User: The target is a bacterial DUF5615 domain-containing protein: MKCLIDNQLPPALARFLTSRGVEAIHVTEVGLAEARDRDIWNYTLEHNYVLVTKDDDFLNISSQSPGGQFVWVRLGNCRAPELLQAFDRVWSATEACLNKGDRVVEIR

The starting design is a 74-residue minibinder: MKEKLKELFTPEGHKKASEKEAKEAWRLFRKAGLSDDPEAQKLFEELGDLSAKLVKEMGFEALKKYKAKGPDDQ

Structure prediction before any mutation:
Amino acid sequence: MKCLIDNQLPPALARFLTSRGVEAIHVTEVGLAEARDRDIWNYTLEHNYVLVTKDDDFLNISSQSPGGQFVWVRLGNCRAPELLQAFDRVWSATEACLNKGDRVVEIR
Amino acid sequence: MKEKLKELFTPEGHKKASEKEAKEAWRLFRKAGLSDDPEAQKLFEELGDLSAKLVKEMGFEALKKYKAKGPDDQ
């Protein structure tokens, strides 16, 4: 499994997931820092990434261009330690859902 | 101590490290990111930059065995 971390989430999240044995990169690492949501989604489909994002636009985008997966982060505005603590608590369950083929997994 | 930890996140340092030392380095990296302490957050960002370069140079798969996969590796 490979994860692409969207712009609303910090590069620190990619570093944290990598430290948990999950291949993860941030959109800034692949020249997508200013890309449109549809372009980001197409990139995930082409390169077989799971997108990790706070943006609910991907609900519609993924239904229009199916075949990919994303994690929808609904944690509100929180600082990096709070974000990482939340991911630390839920990532094992989130990964299991993705491995079962769930198209969208929410983190609340 | 912080300088020794940073050395473990270089290709040379990581290759010289025992499996136990490397796993501990990655555990301490995660612990820093989970801390509310500003000094720990600064360390996490510095190690994060080093870890990104390390993964790019050595490859994700070569490093995978040293990283936590679940609660058992905490």

How does it sit?

Advisor: The binder's Trp26, Phe29 and Arg30 gather around target Ser19. Its Leu34 and Phe44 share the target's Phe16 and Leu84, while Phe60 and Lys67 lie along the target stretch from Thr18 to Glu23. All structures and binding effects here are computed, not measured. Each trial is compared with the template, the best design so far.

User: What does F44I/G48A do? Binder Phe44 rests on target Ala12, Phe16 and Leu84, and Gly48 grazes target Arg15.

Advisor: It ranks far worse, with no reliable pose. Isoleucine may underfill the hydrophobic patch, or alanine may crowd Arg15; the trial cannot separate them.

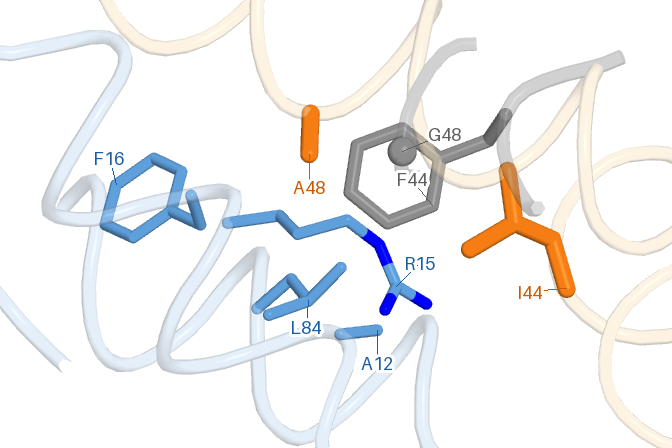
F44I/G48A near target Ala12, Arg15, Phe16 and Leu84, with old side chains gray, new ones orange and target residues blue. These views use one predicted model apiece and draw its polar contacts as dashes; the discussion ignores those that don't recur across predictions.

User: And A52W, where the binder's alanine only brushes target Arg15?

Advisor: The ranking is essentially unchanged, so the template stays. Trp52 reaches target Arg15, Ile25 and Glu29, but binder Arg30 loses target Phe16, which may offset the gain.

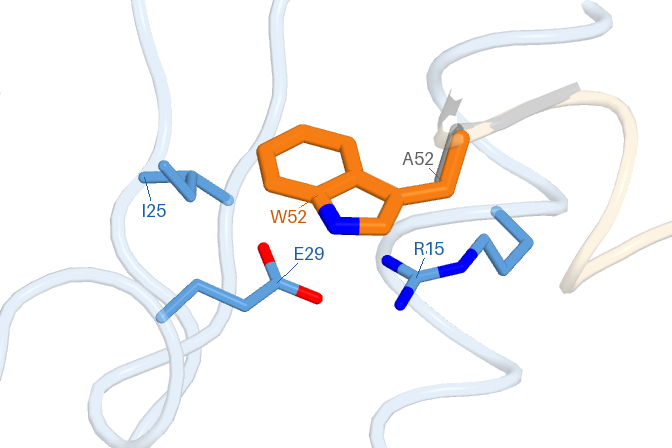
A52W with target Arg15, Ile25 and Glu29.

User: Binder Phe29 lies against target Arg15 and Ser19. How does F29M fare?

Advisor: The predicted effect is strongly negative, and no dependable pose emerges. In this setting, flexible methionine may not replace the support of a rigid ring.

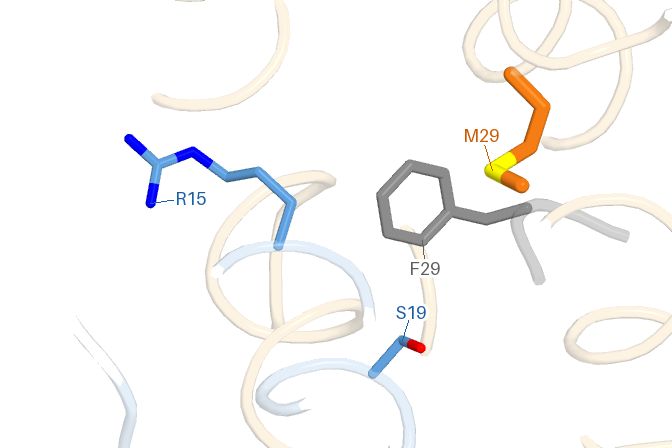
F29M laid onto the template's pose, by target Arg15 and Ser19.

User: What about F60Y/A68I? Binder Phe60 covers target Gly21, Val22 and Glu23, and Ala68 skims Ser19, Arg20 and Gly21.

Advisor: That pair ranks worse. Tyr60 keeps target Glu23, meets Thr18 and hydrogen-bonds to the Ala24 backbone, but leaves Gly21 and Val22. Ile68 remains peripheral. The lost packing may outweigh the new bond, though either swap could be responsible.

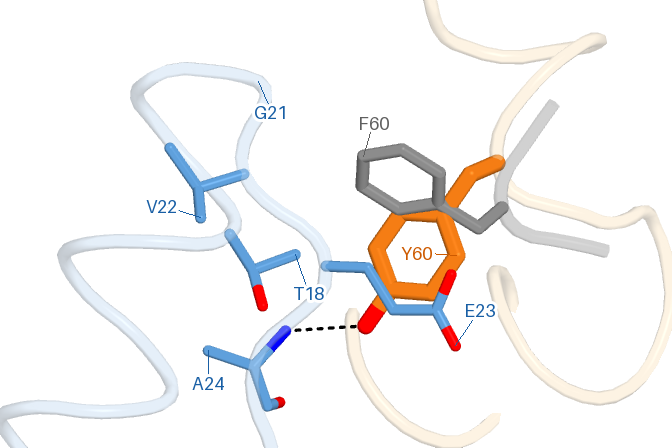
F60Y with target Thr18, Gly21, Val22, Glu23 and Ala24.

User: Binder Arg30 contacts target Phe16 and Ser19 and hydrogen-bonds to the Ser19 backbone, while Gly48 sits at the edge of target Arg15. What comes of R30S/G48K?

Advisor: It is computed to be very unfavorable, without a credible pose. Serine is probably too short for that bond, and lysine may repel Arg15, but neither effect is isolated.

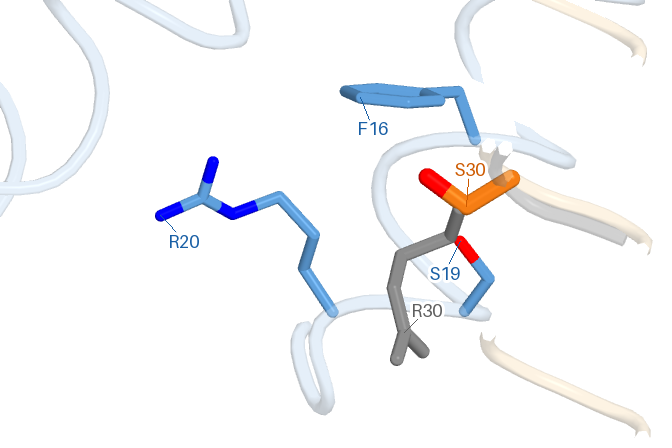
R30S laid onto the template's pose, by target Phe16, Ser19 and Arg20.

User: What of L34F? The binder's leucine nestles among target Phe16, Leu84, Gln85 and Asp88, its backbone bonded to Gln85.

Advisor: The modelled interaction gets weaker. Phe34 keeps those contacts, but binder Phe44 loses target Phe16, suggesting that the larger ring displaces its neighbor.

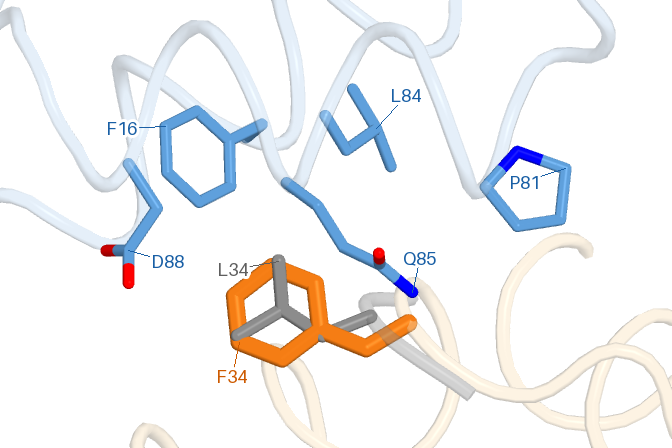
L34F with target Phe16, Pro81, Leu84, Gln85 and Asp88.

User: Binder Ser35, in a loop, has only glancing contact with target Pro81. How does S35P do?

Advisor: It ranks far worse, and its placement is uncertain. So slight a contact hardly explains this. Proline restricts the backbone and may distort the loop beside binder Leu34.

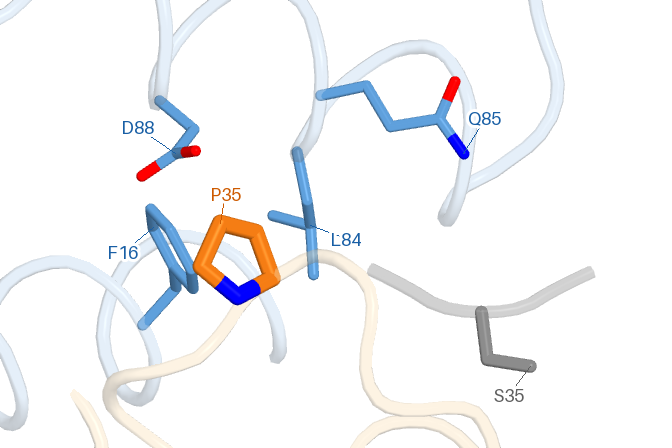
S35P laid onto the template's pose, by target Phe16, Leu84, Gln85 and Asp88.

User: And F60W, replacing the binder ring over target Gly21, Val22 and Glu23?

Advisor: The predicted effect is negative. Trp60 retains those partners and adds target Thr18, so the contacts don't account for it. Perhaps a bulkier ring sits less comfortably on this loop.

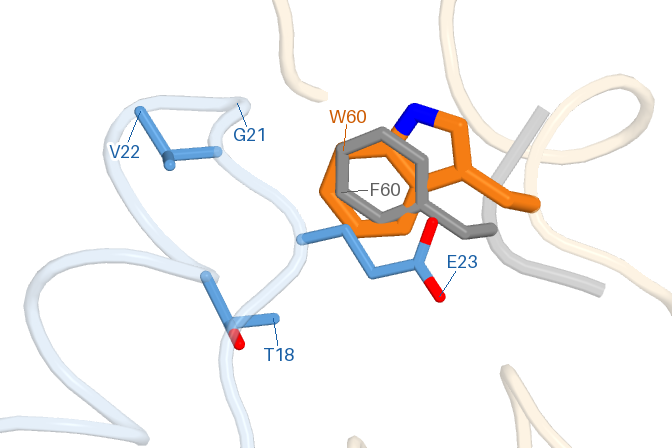
F60W with target Thr18, Gly21, Val22 and Glu23.

User: What happens with F29M/A32L? Binder Phe29 meets target Arg15 and Ser19, and Ala32 has no lasting target contact.

Advisor: The design ranks better and becomes the template. Met29 keeps both partners, and Leu32 stays off the target. Since F29M alone ranks far worse, A32L makes the difference in this pairing, possibly by packing within the binder and steadying the helix that carries methionine. A32L alone is untested.

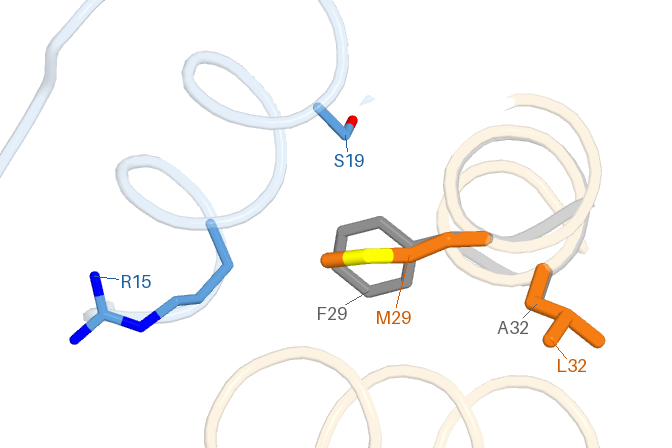
F29M/A32L with target Arg15 and Ser19.

User: On this template, binder Arg30 also touches target Arg20, and Phe44 spans target Ala12, Arg15, Phe16 and Leu84. What does R30Q/F44L give?

Advisor: A much weaker modelled interaction, with no trustworthy pose. Glutamine may miss the Ser19 backbone and leucine may cover less of the patch; their shares are unknown.

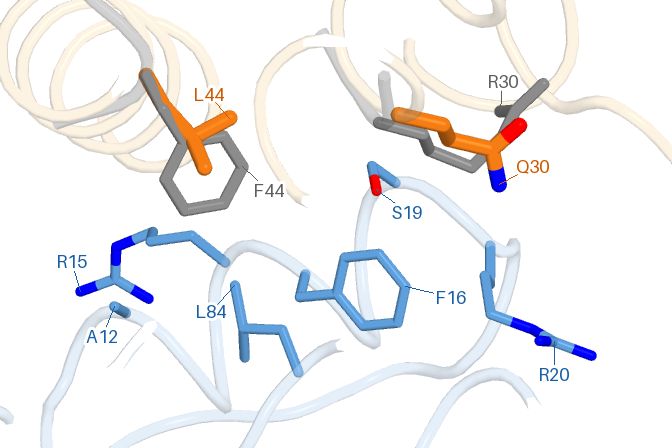
R30Q/F44L laid onto the template's pose, by target Ala12, Arg15, Phe16, Ser19, Arg20 and Leu84.

User: And R30V/F60D, changing the binder arginine bonded to target Ser19 and the ring on target Gly21 to Glu23?

Advisor: It ranks far worse and finds no settled pose. Valine's side chain cannot hydrogen-bond, and aspartate would put negative charge near Glu23. Either might be enough.

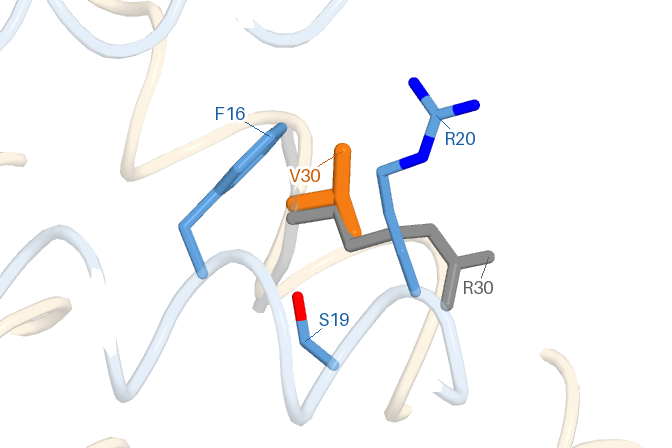
R30V laid onto the template's pose, by target Phe16, Ser19 and Arg20.

User: What about R30K alone, at that binder position against target Phe16, Ser19 and Arg20?

Advisor: This is computed to be highly unfavorable, again with no reliable pose. Lysine keeps the charge, so arginine's reach and flat, hydrogen-bonding guanidinium group probably matter. That fits the serine, glutamine and valine variants too.

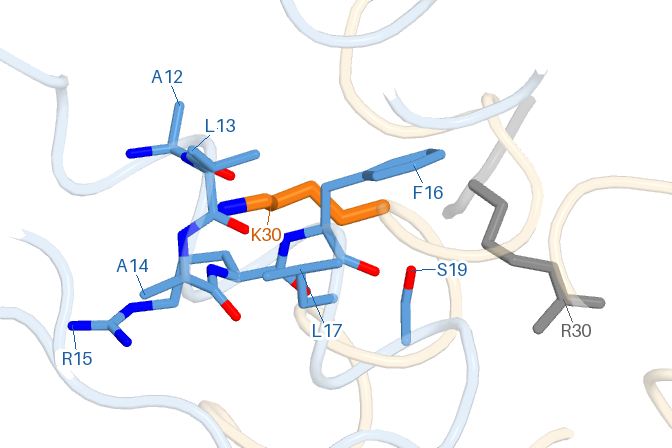
R30K laid onto the template's pose, by target Ala12 through Leu17 and Ser19.

User: Binder Met29 leans on target Arg15 and Ser19. How does M29I compare?

Advisor: It ranks far worse. Ile29 keeps only Ser19, although binder Asp49 gains a salt bridge with Arg15. Short, branched isoleucine seems to lack the reach of methionine or phenylalanine.

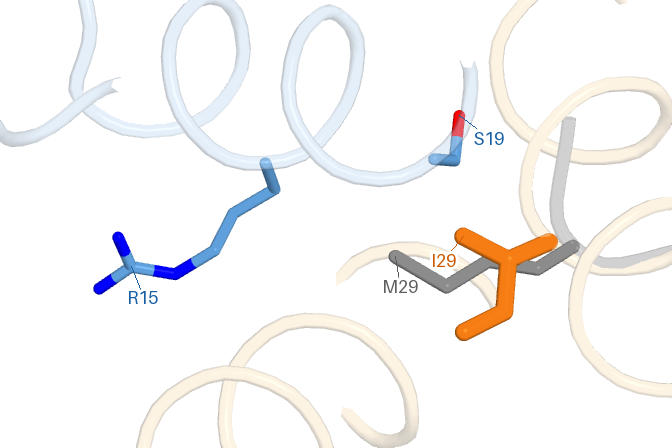
M29I with target Arg15 and Ser19.

User: What does G48T do, where the binder's glycine just grazes target Arg15?

Advisor: The modelled interaction gets much weaker. Thr48 meets target Ala12 and Arg15, and binder Trp26 gains Thr18. However, binder Met29 loses Ser19, Arg30 loses Arg20 and Phe44 loses Arg15. A side chain here may wedge the surfaces out of position, consistent with the paired alanine and lysine swaps.

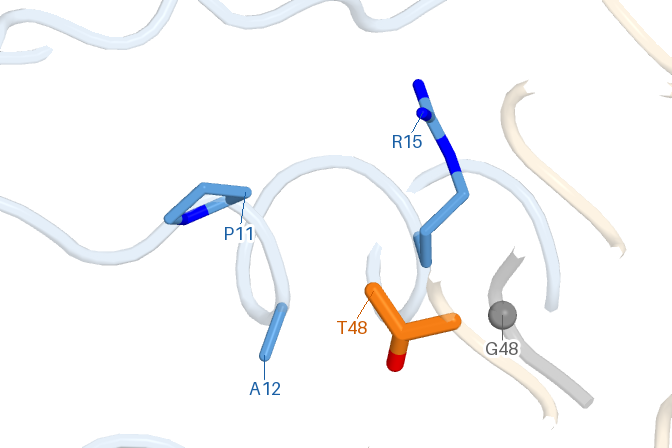
G48T with target Pro11, Ala12 and Arg15.

User: And L34A, at the binder leucine among target Phe16, Leu84, Gln85 and Asp88?

Advisor: The predicted effect is large and negative. Ala34 keeps only the backbone bond to Gln85. Binder Trp26 and Tyr66 pick up target Thr18 and Ser19 respectively, while binder Arg30 comes close to the like-charged target Arg20. Alanine apparently underfills a space that phenylalanine crowds.

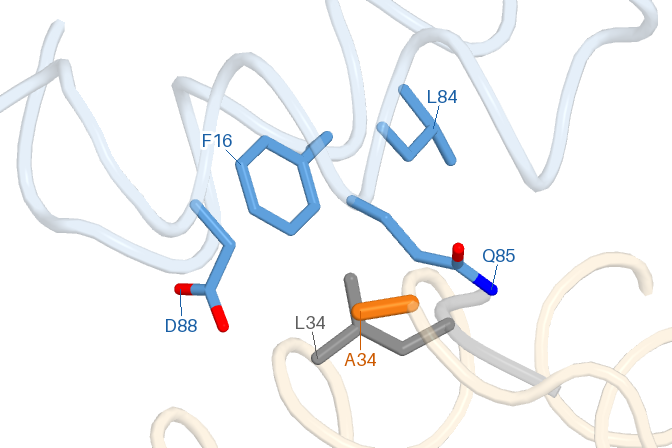
L34A with target Phe16, Leu84, Gln85 and Asp88.

User: In the template, binder Lys67 hydrogen-bonds to the target's Thr18 backbone and touches Ser19 and Gly21. What about K67M?

Advisor: It is computed to be favorable and is carried forward. Met67 gives up the bond and Ser19, and rests against Thr18 and Gly21. An uncharged chain may suit this spot because it costs less to remove from water.

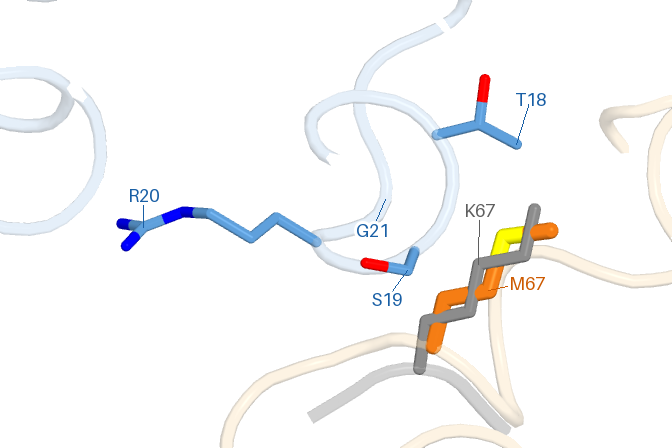
K67M with target Thr18, Ser19, Arg20 and Gly21.

User: Which design comes out best overall?

Advisor: The one carrying F29M/A32L/K67M: MKEKLKELFTPEGHKKASEKEAKEAWRLMRKLGLSDDPEAQKLFEELGDLSAKLVKEMGFEALKKYMAKGPDDQ

It ranks far better than the start, and its interface is predicted with confidence.

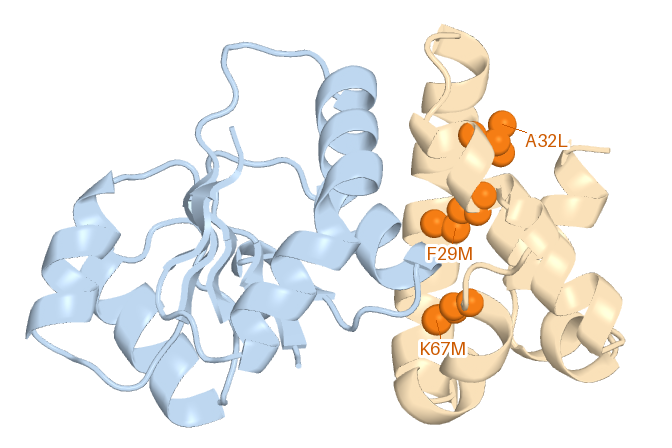
The final complex, with the target pale blue, the binder pale orange and side chains that differ from the start as orange spheres.

User: So what does this target want from a binder?

Advisor: The predictions favor arginine at binder position 30, bonded to the target's Ser19 backbone, and leucine at 34, fitted against target Phe16 and Leu84. Phe44 shares that patch and looks worth keeping, though it is only ever changed alongside another swap. Position 29 needs a hydrophobic side chain that reaches target Arg15, with methionine favored only together with Leu32. Along the target's Thr18 to Glu23 stretch, they favor phenylalanine at 60 and methionine at 67.

They argue against replacing Arg30, resizing Leu34, enlarging Gly48 or Phe60, and placing isoleucine at 29 or proline at 35. Added contacts bring no predicted gain in these trials when existing packing is lost in exchange.